Redesigning a minibinder against a head decoration protein

The target was a head decoration protein, or possibly one domain of it.

Target sequence: MTVLTMSPTRGDLLKYELNASYCREAVTLKAGTNYALGSVLGRITASGKYRLSPDAEVVGDEGAEVATAVLIEAVDATAGDRTGLVVARGPAIVSKAALVFDASVDDAAKTAVKHAELSSAGIVPRDTA

The starting design was a helical minibinder of 63 residues: SENSRFDVEIFKESIKELKKMGLTKEEREALVKQFIKMIEEMPEEDREEVRRIIEEFRRYGDD

Modelled complex:
Amino acid sequence: MTVLTMSPTRGDLLKYELNASYCREAVTLKAGTNYALGSVLGRITASGKYRLSPDAEVVGDEGAEVATAVLIEAVDATAGDRTGLVVARGPAIVSKAALVFDASVDDAAKTAVKHAELSSAGIVPRDTA
Amino acid sequence: SENSRFDVEIFKESIKELKKMGLTKEEREALVKQFIKMIEEMPEEDREEVRRIIEEFRRYGDD
Repeated sequence: MTVLTMSPTRGDLLKYELNASYCREAVTLKAGTNYALGSVLGRITASGKYRLSPDAEVVGDEGAEVATAVLIEAVDATAGDRTGLVVARGPAIVSKAALVFDASVDDAAKTAVKHAELSSAGIVPRDTA
Repeated sequence: SENSRFDVEIFKESIKELKKMGLTKEEREALVKQFIKMIEEMPEEDREEVRRIIEEFRRYGDD
């Protein structure tokens, strides 16, 4: 028997944050995606909305290619923009295994770039705990 | 509480927690960089103590 509907919890993802009031922020998630808990997000400069951070700049979504936040709740924005709670800044530690990436981030080198970008925001990805 | 964001006692407790995690030097430096950025949001009377704690944390695993 298997629990096929089990999803990572916030505790599986977020291992440390200094203070929820400081690290967390409610943001607008761009319509068109069903965002999983652990989604690695970047901010679109023109609109201030967040989307899954792509490997490279996307016309119209410039800025999002730099990973700056991690979604800490699942949000289905398929039909329209939705508010989501993110860790937008460190000091924080997240589980690498619980992170969810845009489809364009499809190899270890691209993933490592996203880890480095999150670390620059003080959101440190770790293999364990 | 309205000042829980930058309370020195919460910060001290967080540092104790972090020391238990077996962080690498690279990981500690990333966190320290962010701790330093937030110092300006703390009450002035706490900043010197917080700086000392940050420096101790930076060096913790080096020995």

The target's site combined strand residues (Tyr16, Ile93, Val124, Arg126), loop residues (Leu18, Asn19, Gly90, Pro91, Gly122) and helical ones (Ser21, Tyr22, Ser119 to Ala121). The binder's first helix lay against Tyr16 and Ile93, while its second ran past Arg126, Val124, Pro91 and Tyr22. Binding was never measured; all structures and outcomes here were computed predictions. Each candidate carried changes to the binder, made on the running best and compared with it.

The first candidate, L18M+G22S+F35H, was predicted to be deleterious. The model could not place it reliably on the target. Binder Leu18 had rested on target Tyr16, binder Phe35 on target Leu18 and Pro91, and the loop residue Gly22 had grazed target Arg126. A polar histidine may have suited the nonpolar patch poorly, but the three changes could not be separated.

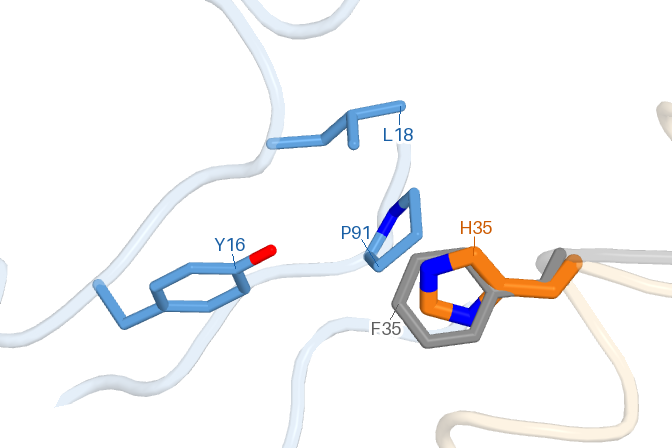
F35H near target Tyr16, Leu18 and Pro91, with the old side chain gray, the new one orange and target residues blue. Each close-up shows one of several predicted models, with close polar atoms joined by dashes; the discussion ignores those that don't recur across predictions.

E2N+F6L+A30I came out ahead in the prediction and became the running best. On the second helix, Ile30 settled against target Ser119 and Val124, which alanine had only skimmed. In the N-terminal loop, Leu6 brushed target Leu18 and position 2 still made no lasting contact. The backbone of binder Gly22 also gained a hydrogen bond to Arg126. Fuller packing by isoleucine was a plausible, though untested, explanation.

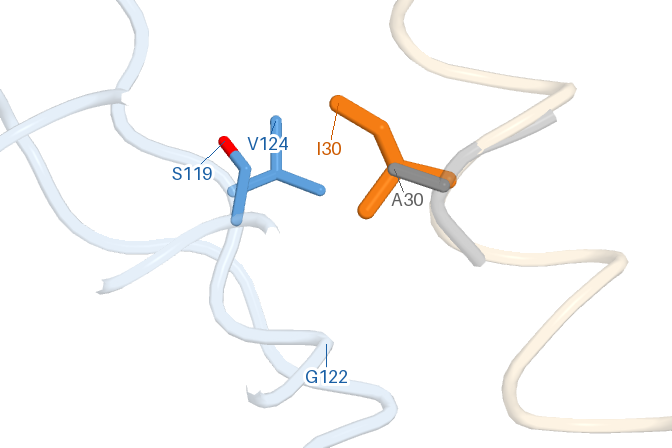
A30I beside target Ser119, Gly122 and Val124.

S14F was predicted to be harmful and was dropped. Ser14, on the first helix, had packed against target Tyr16 and hydrogen-bonded to it. Phenylalanine reached further, touching target Tyr16, Glu17, Leu18 and Pro91, but had no hydroxyl for that bond, and the bond from Gly22 to Arg126 disappeared too. The wider contact apparently did not repay these losses.

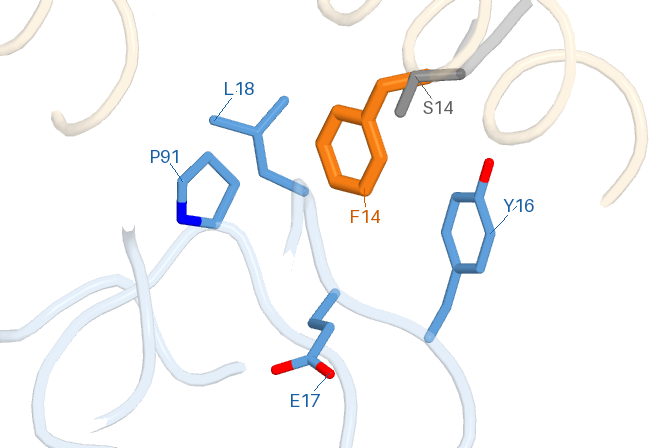
S14F among target Tyr16, Glu17, Leu18 and Pro91.

L23Y was predicted to be neutral, so leucine stayed. From the loop between the first two helices, tyrosine only grazed target Arg126, on which leucine had packed. Binder Met21 lost its backbone bond to that arginine, and Glu27 its packing there. New contacts elsewhere, from binder Leu6 and Glu41 to target Tyr22 and from Ser14 to target Leu18, may have offset this.

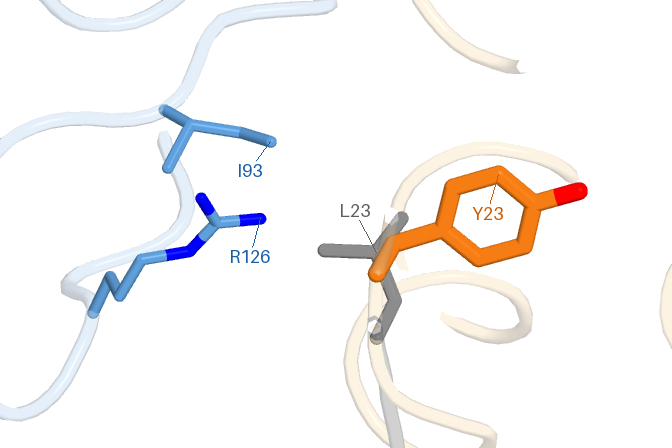
L23Y with target Ile93 and Arg126.

With Q34H, predicted affinity was higher, and the change was kept. Gln34, on the second helix, had hydrogen-bonded to the backbone of target Gly90. Histidine bonded instead to the backbone of Ser120 and Gly122, and packed on Pro91, Ala121 and Gly122. Its compact ring, able to both donate and accept hydrogen bonds, seemed well matched to this exposed backbone, although binder Met38 lost touch with Pro91.

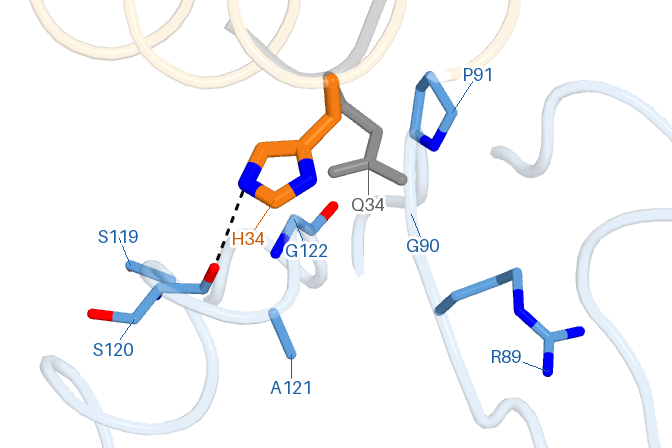
Q34H between target Arg89 to Pro91 and Ser119 to Gly122.

The next candidate, H34W, was predicted to bind far more weakly, and His34 remained. Tryptophan covered target Gly90, Pro91, Ala121 and Gly122 but made neither of histidine's hydrogen bonds, and binder Met38 came off target Tyr22. The position appeared to depend on polar fit more than on ring area.

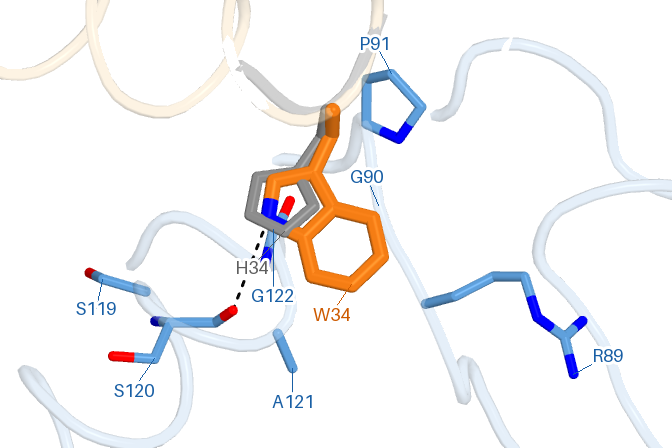
H34W with target Arg89 to Pro91 and Ser119 to Gly122.

S4V+E41N+E45K was predicted to be beneficial and was carried forward. In the N-terminal loop, Val4 packed on target Ser21 where serine had held no stable contact, and binder Asn2 reached target Arg89. Asn41 lay on target Tyr22 as glutamate had, while position 45, in the third helix, stayed clear of the target. Either loop packing or the less negative charge could have contributed.

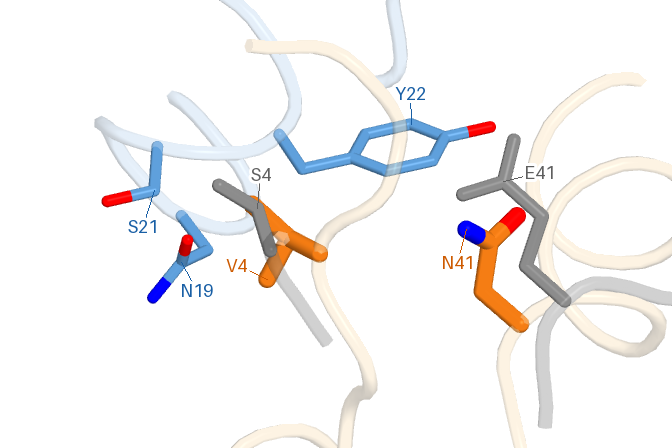
S4V and E41N near target Asn19, Ser21 and Tyr22.

N2E+F11T+E27L fell far behind in the prediction and was discarded. It yielded no trustworthy binding pose. Glu27, on the second helix, had formed a salt bridge with target Arg126, which leucine cannot do. However, Asn2 had touched target Arg89, and Phe11, which grazed target Leu18, may have supported the fold, so the salt bridge was only one suspect.

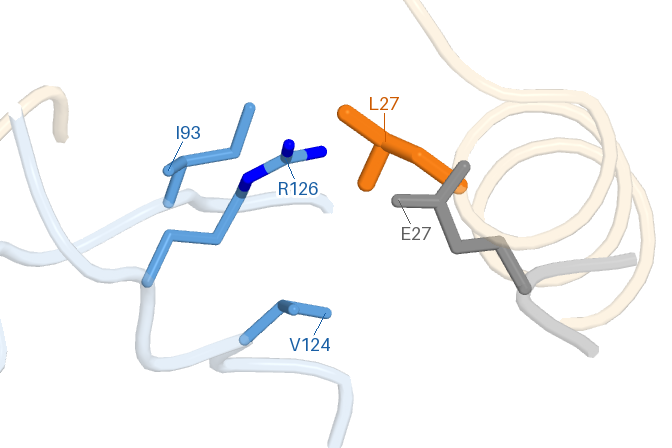
E27L beside target Ile93, Val124 and Arg126.

K20A was predicted to be harmless but offered no gain, and was not kept. Neither side chain at this first-helix position engaged the target. Binder Asn2 left target Arg89, suggesting that this contact mattered little.

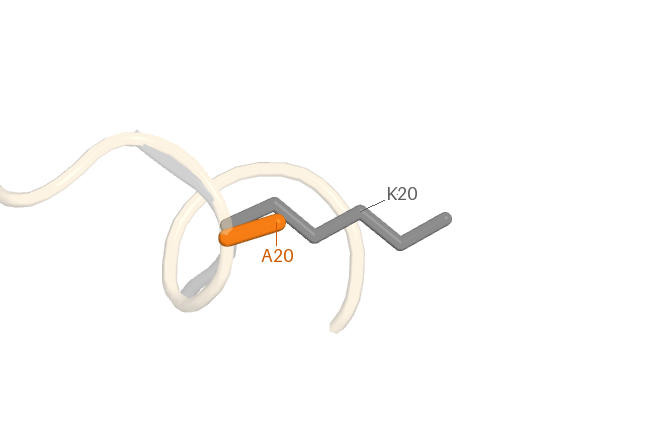
K20A, with no target residue close enough to be drawn.

M38A was predicted to bind far more tightly and became the running best. Met38, on the second helix, had packed against target Leu18 and Tyr22. Alanine kept only Tyr22, but binder Ile10 and Phe11 now packed on target Leu18, while the contact between Asn2 and Arg89 was again absent. Removing the long side chain probably let the first helix close onto the target's leucine.

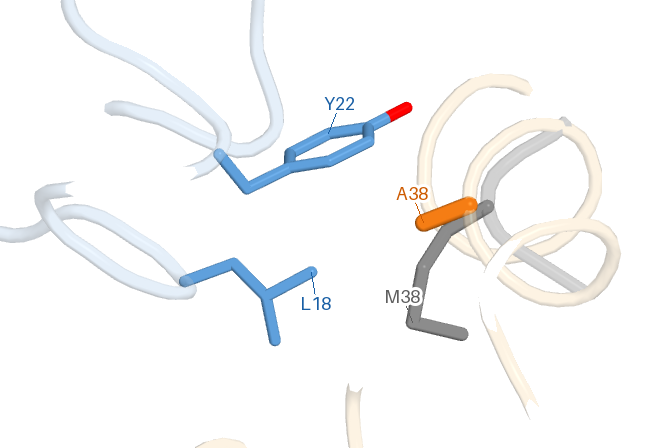
M38A next to target Leu18 and Tyr22.

For E27D+K37Y+A38V, predicted affinity was lower, and none of the changes was retained. The shorter Asp27 preserved the salt bridge to target Arg126 but no longer packed against it. Tyr37 lost lysine's faint contact with target Tyr22, and Val38 touched both that tyrosine and target Leu18. Binder Leu23 gained target Ile93, but Leu6 and Asn41 came away from Tyr22. Renewed crowding at position 38 was one possible cause.

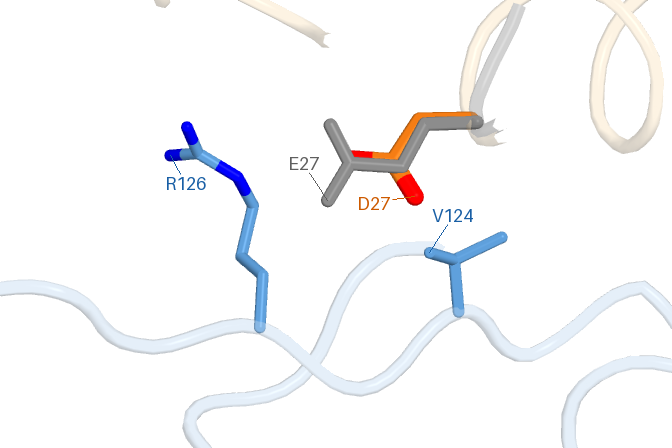
E27D with target Val124 and Arg126.

The reversion H34Q was predicted to be deleterious and was set aside. Glutamine packed on target Gly90, Pro91 and Gly122 without reproducing the bonds to Ser120 and Gly122. The preference for histidine thus held after the intervening changes.

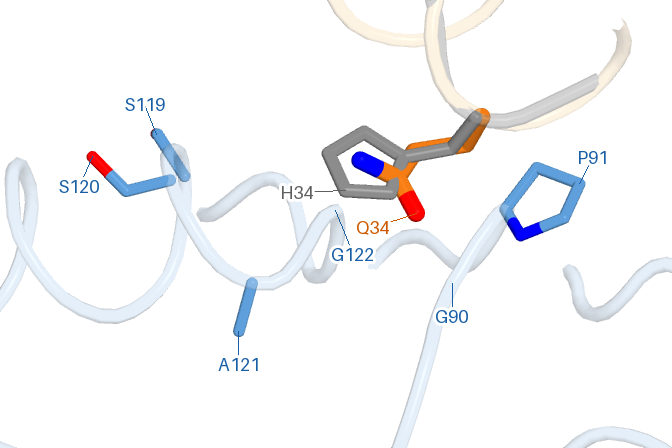
H34Q near target Gly90, Pro91 and Ser119 to Gly122.

L6A came out behind in the prediction, so Leu6 was retained. By this stage the leucine packed on target Asn19 and Tyr22, whereas alanine held onto neither. Binder Val4 also lost target Ser21, and Asn41 lost Tyr22, suggesting that the leucine helped seat this whole edge of the interface.

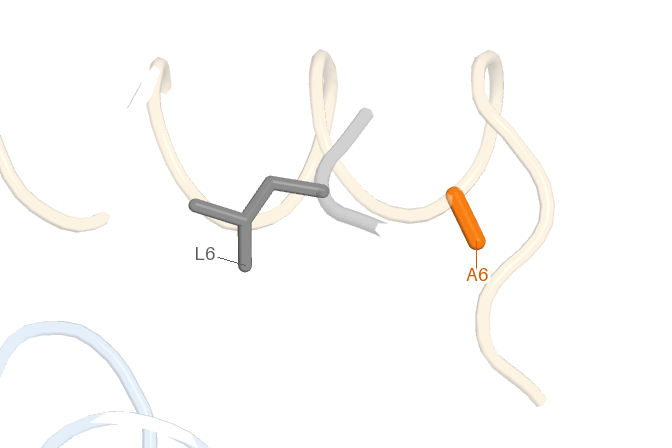
L6A, with the old binder laid onto the new pose and no target residue near enough to be drawn.

A38E was predicted to be very harmful and was rejected. Alanine had fitted against target Tyr22, but with glutamate the model found no convincing arrangement of the complex. A longer, charged side chain was probably costly to bury beside target Leu18 and Tyr22.

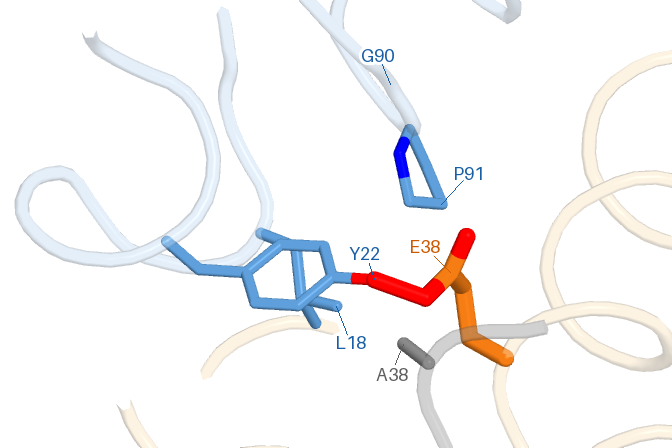
A38E with target Leu18, Tyr22, Gly90 and Pro91.

E17Q+M21L+H34W gave much lower predicted affinity and was not adopted. On the first helix, Gln17 gained a hydrogen bond to target Tyr16, and Leu21 turned to that tyrosine, abandoning methionine's contacts with Ile93 and Arg126. Trp34 packed broadly and bonded to the backbone of Ala121 in place of Ser120 and Gly122. Binder Val4, Leu6 and Phe11 each lost a contact. The result agreed with the earlier tryptophan candidate, though the other changes may have contributed.

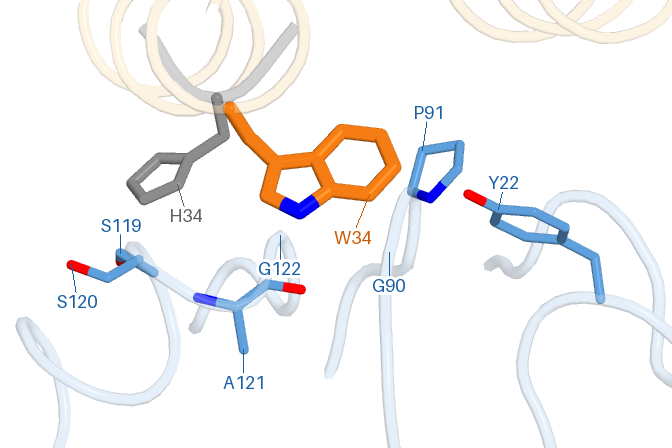
H34W near target Tyr22, Gly90, Pro91 and Ser119 to Gly122, with the old binder laid onto the new pose.

L18D+M21H+L23F was predicted to be strongly deleterious, leaving the running best unchanged. Binder Asp18 gave up leucine's packing on target Tyr16. His21 kept the backbone bond to Arg126 but lost Ile93, and Phe23 moved from Arg126 to Tyr16 and Ile93. Binder Val4 and Asn41 also left target Tyr22. Replacing nonpolar side chains with polar ones over these strands was a likely cost.

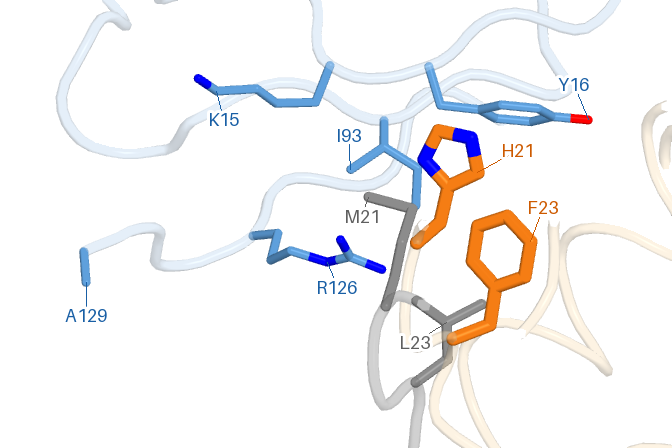
M21H and L23F with target Lys15, Tyr16, Ile93, Arg126 and Ala129.

The best design overall carried E2N+S4V+F6L+A30I+Q34H+M38A+E41N+E45K. It came out far ahead of the start in the prediction, with a confidently modelled interface.

Final sequence: SNNVRLDVEIFKESIKELKKMGLTKEEREILVKHFIKAIENMPEKDREEVRRIIEEFRRYGDD

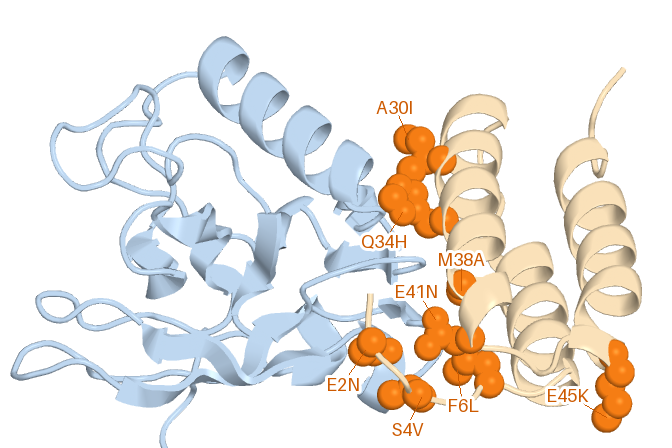
The final complex, with the target pale blue, the binder pale orange and side chains that differ from the start as orange spheres.

The clearest preferences in the predictions were for alanine at binder position 38, leaving room for Ile10 and Phe11 on target Leu18, and for histidine at 34, bonding to the backbone of Ser120 and Gly122. They also favored leucine at 6 against target Asn19 and Tyr22, and serine at 14 bonding to Tyr16. Less directly, since these were changed only in groups or not at all, the better models had nonpolar side chains at binder positions 4, 18, 21, 30, 31 and 35, covering target Ser21, Tyr16, Ile93, Val124 and Pro91, plus Glu27 paired with Arg126. The predictions disfavored large aromatics at 14 or 34, length or negative charge at 38, trimming Leu6 to alanine, and combinations that put polar residues on the nonpolar patches.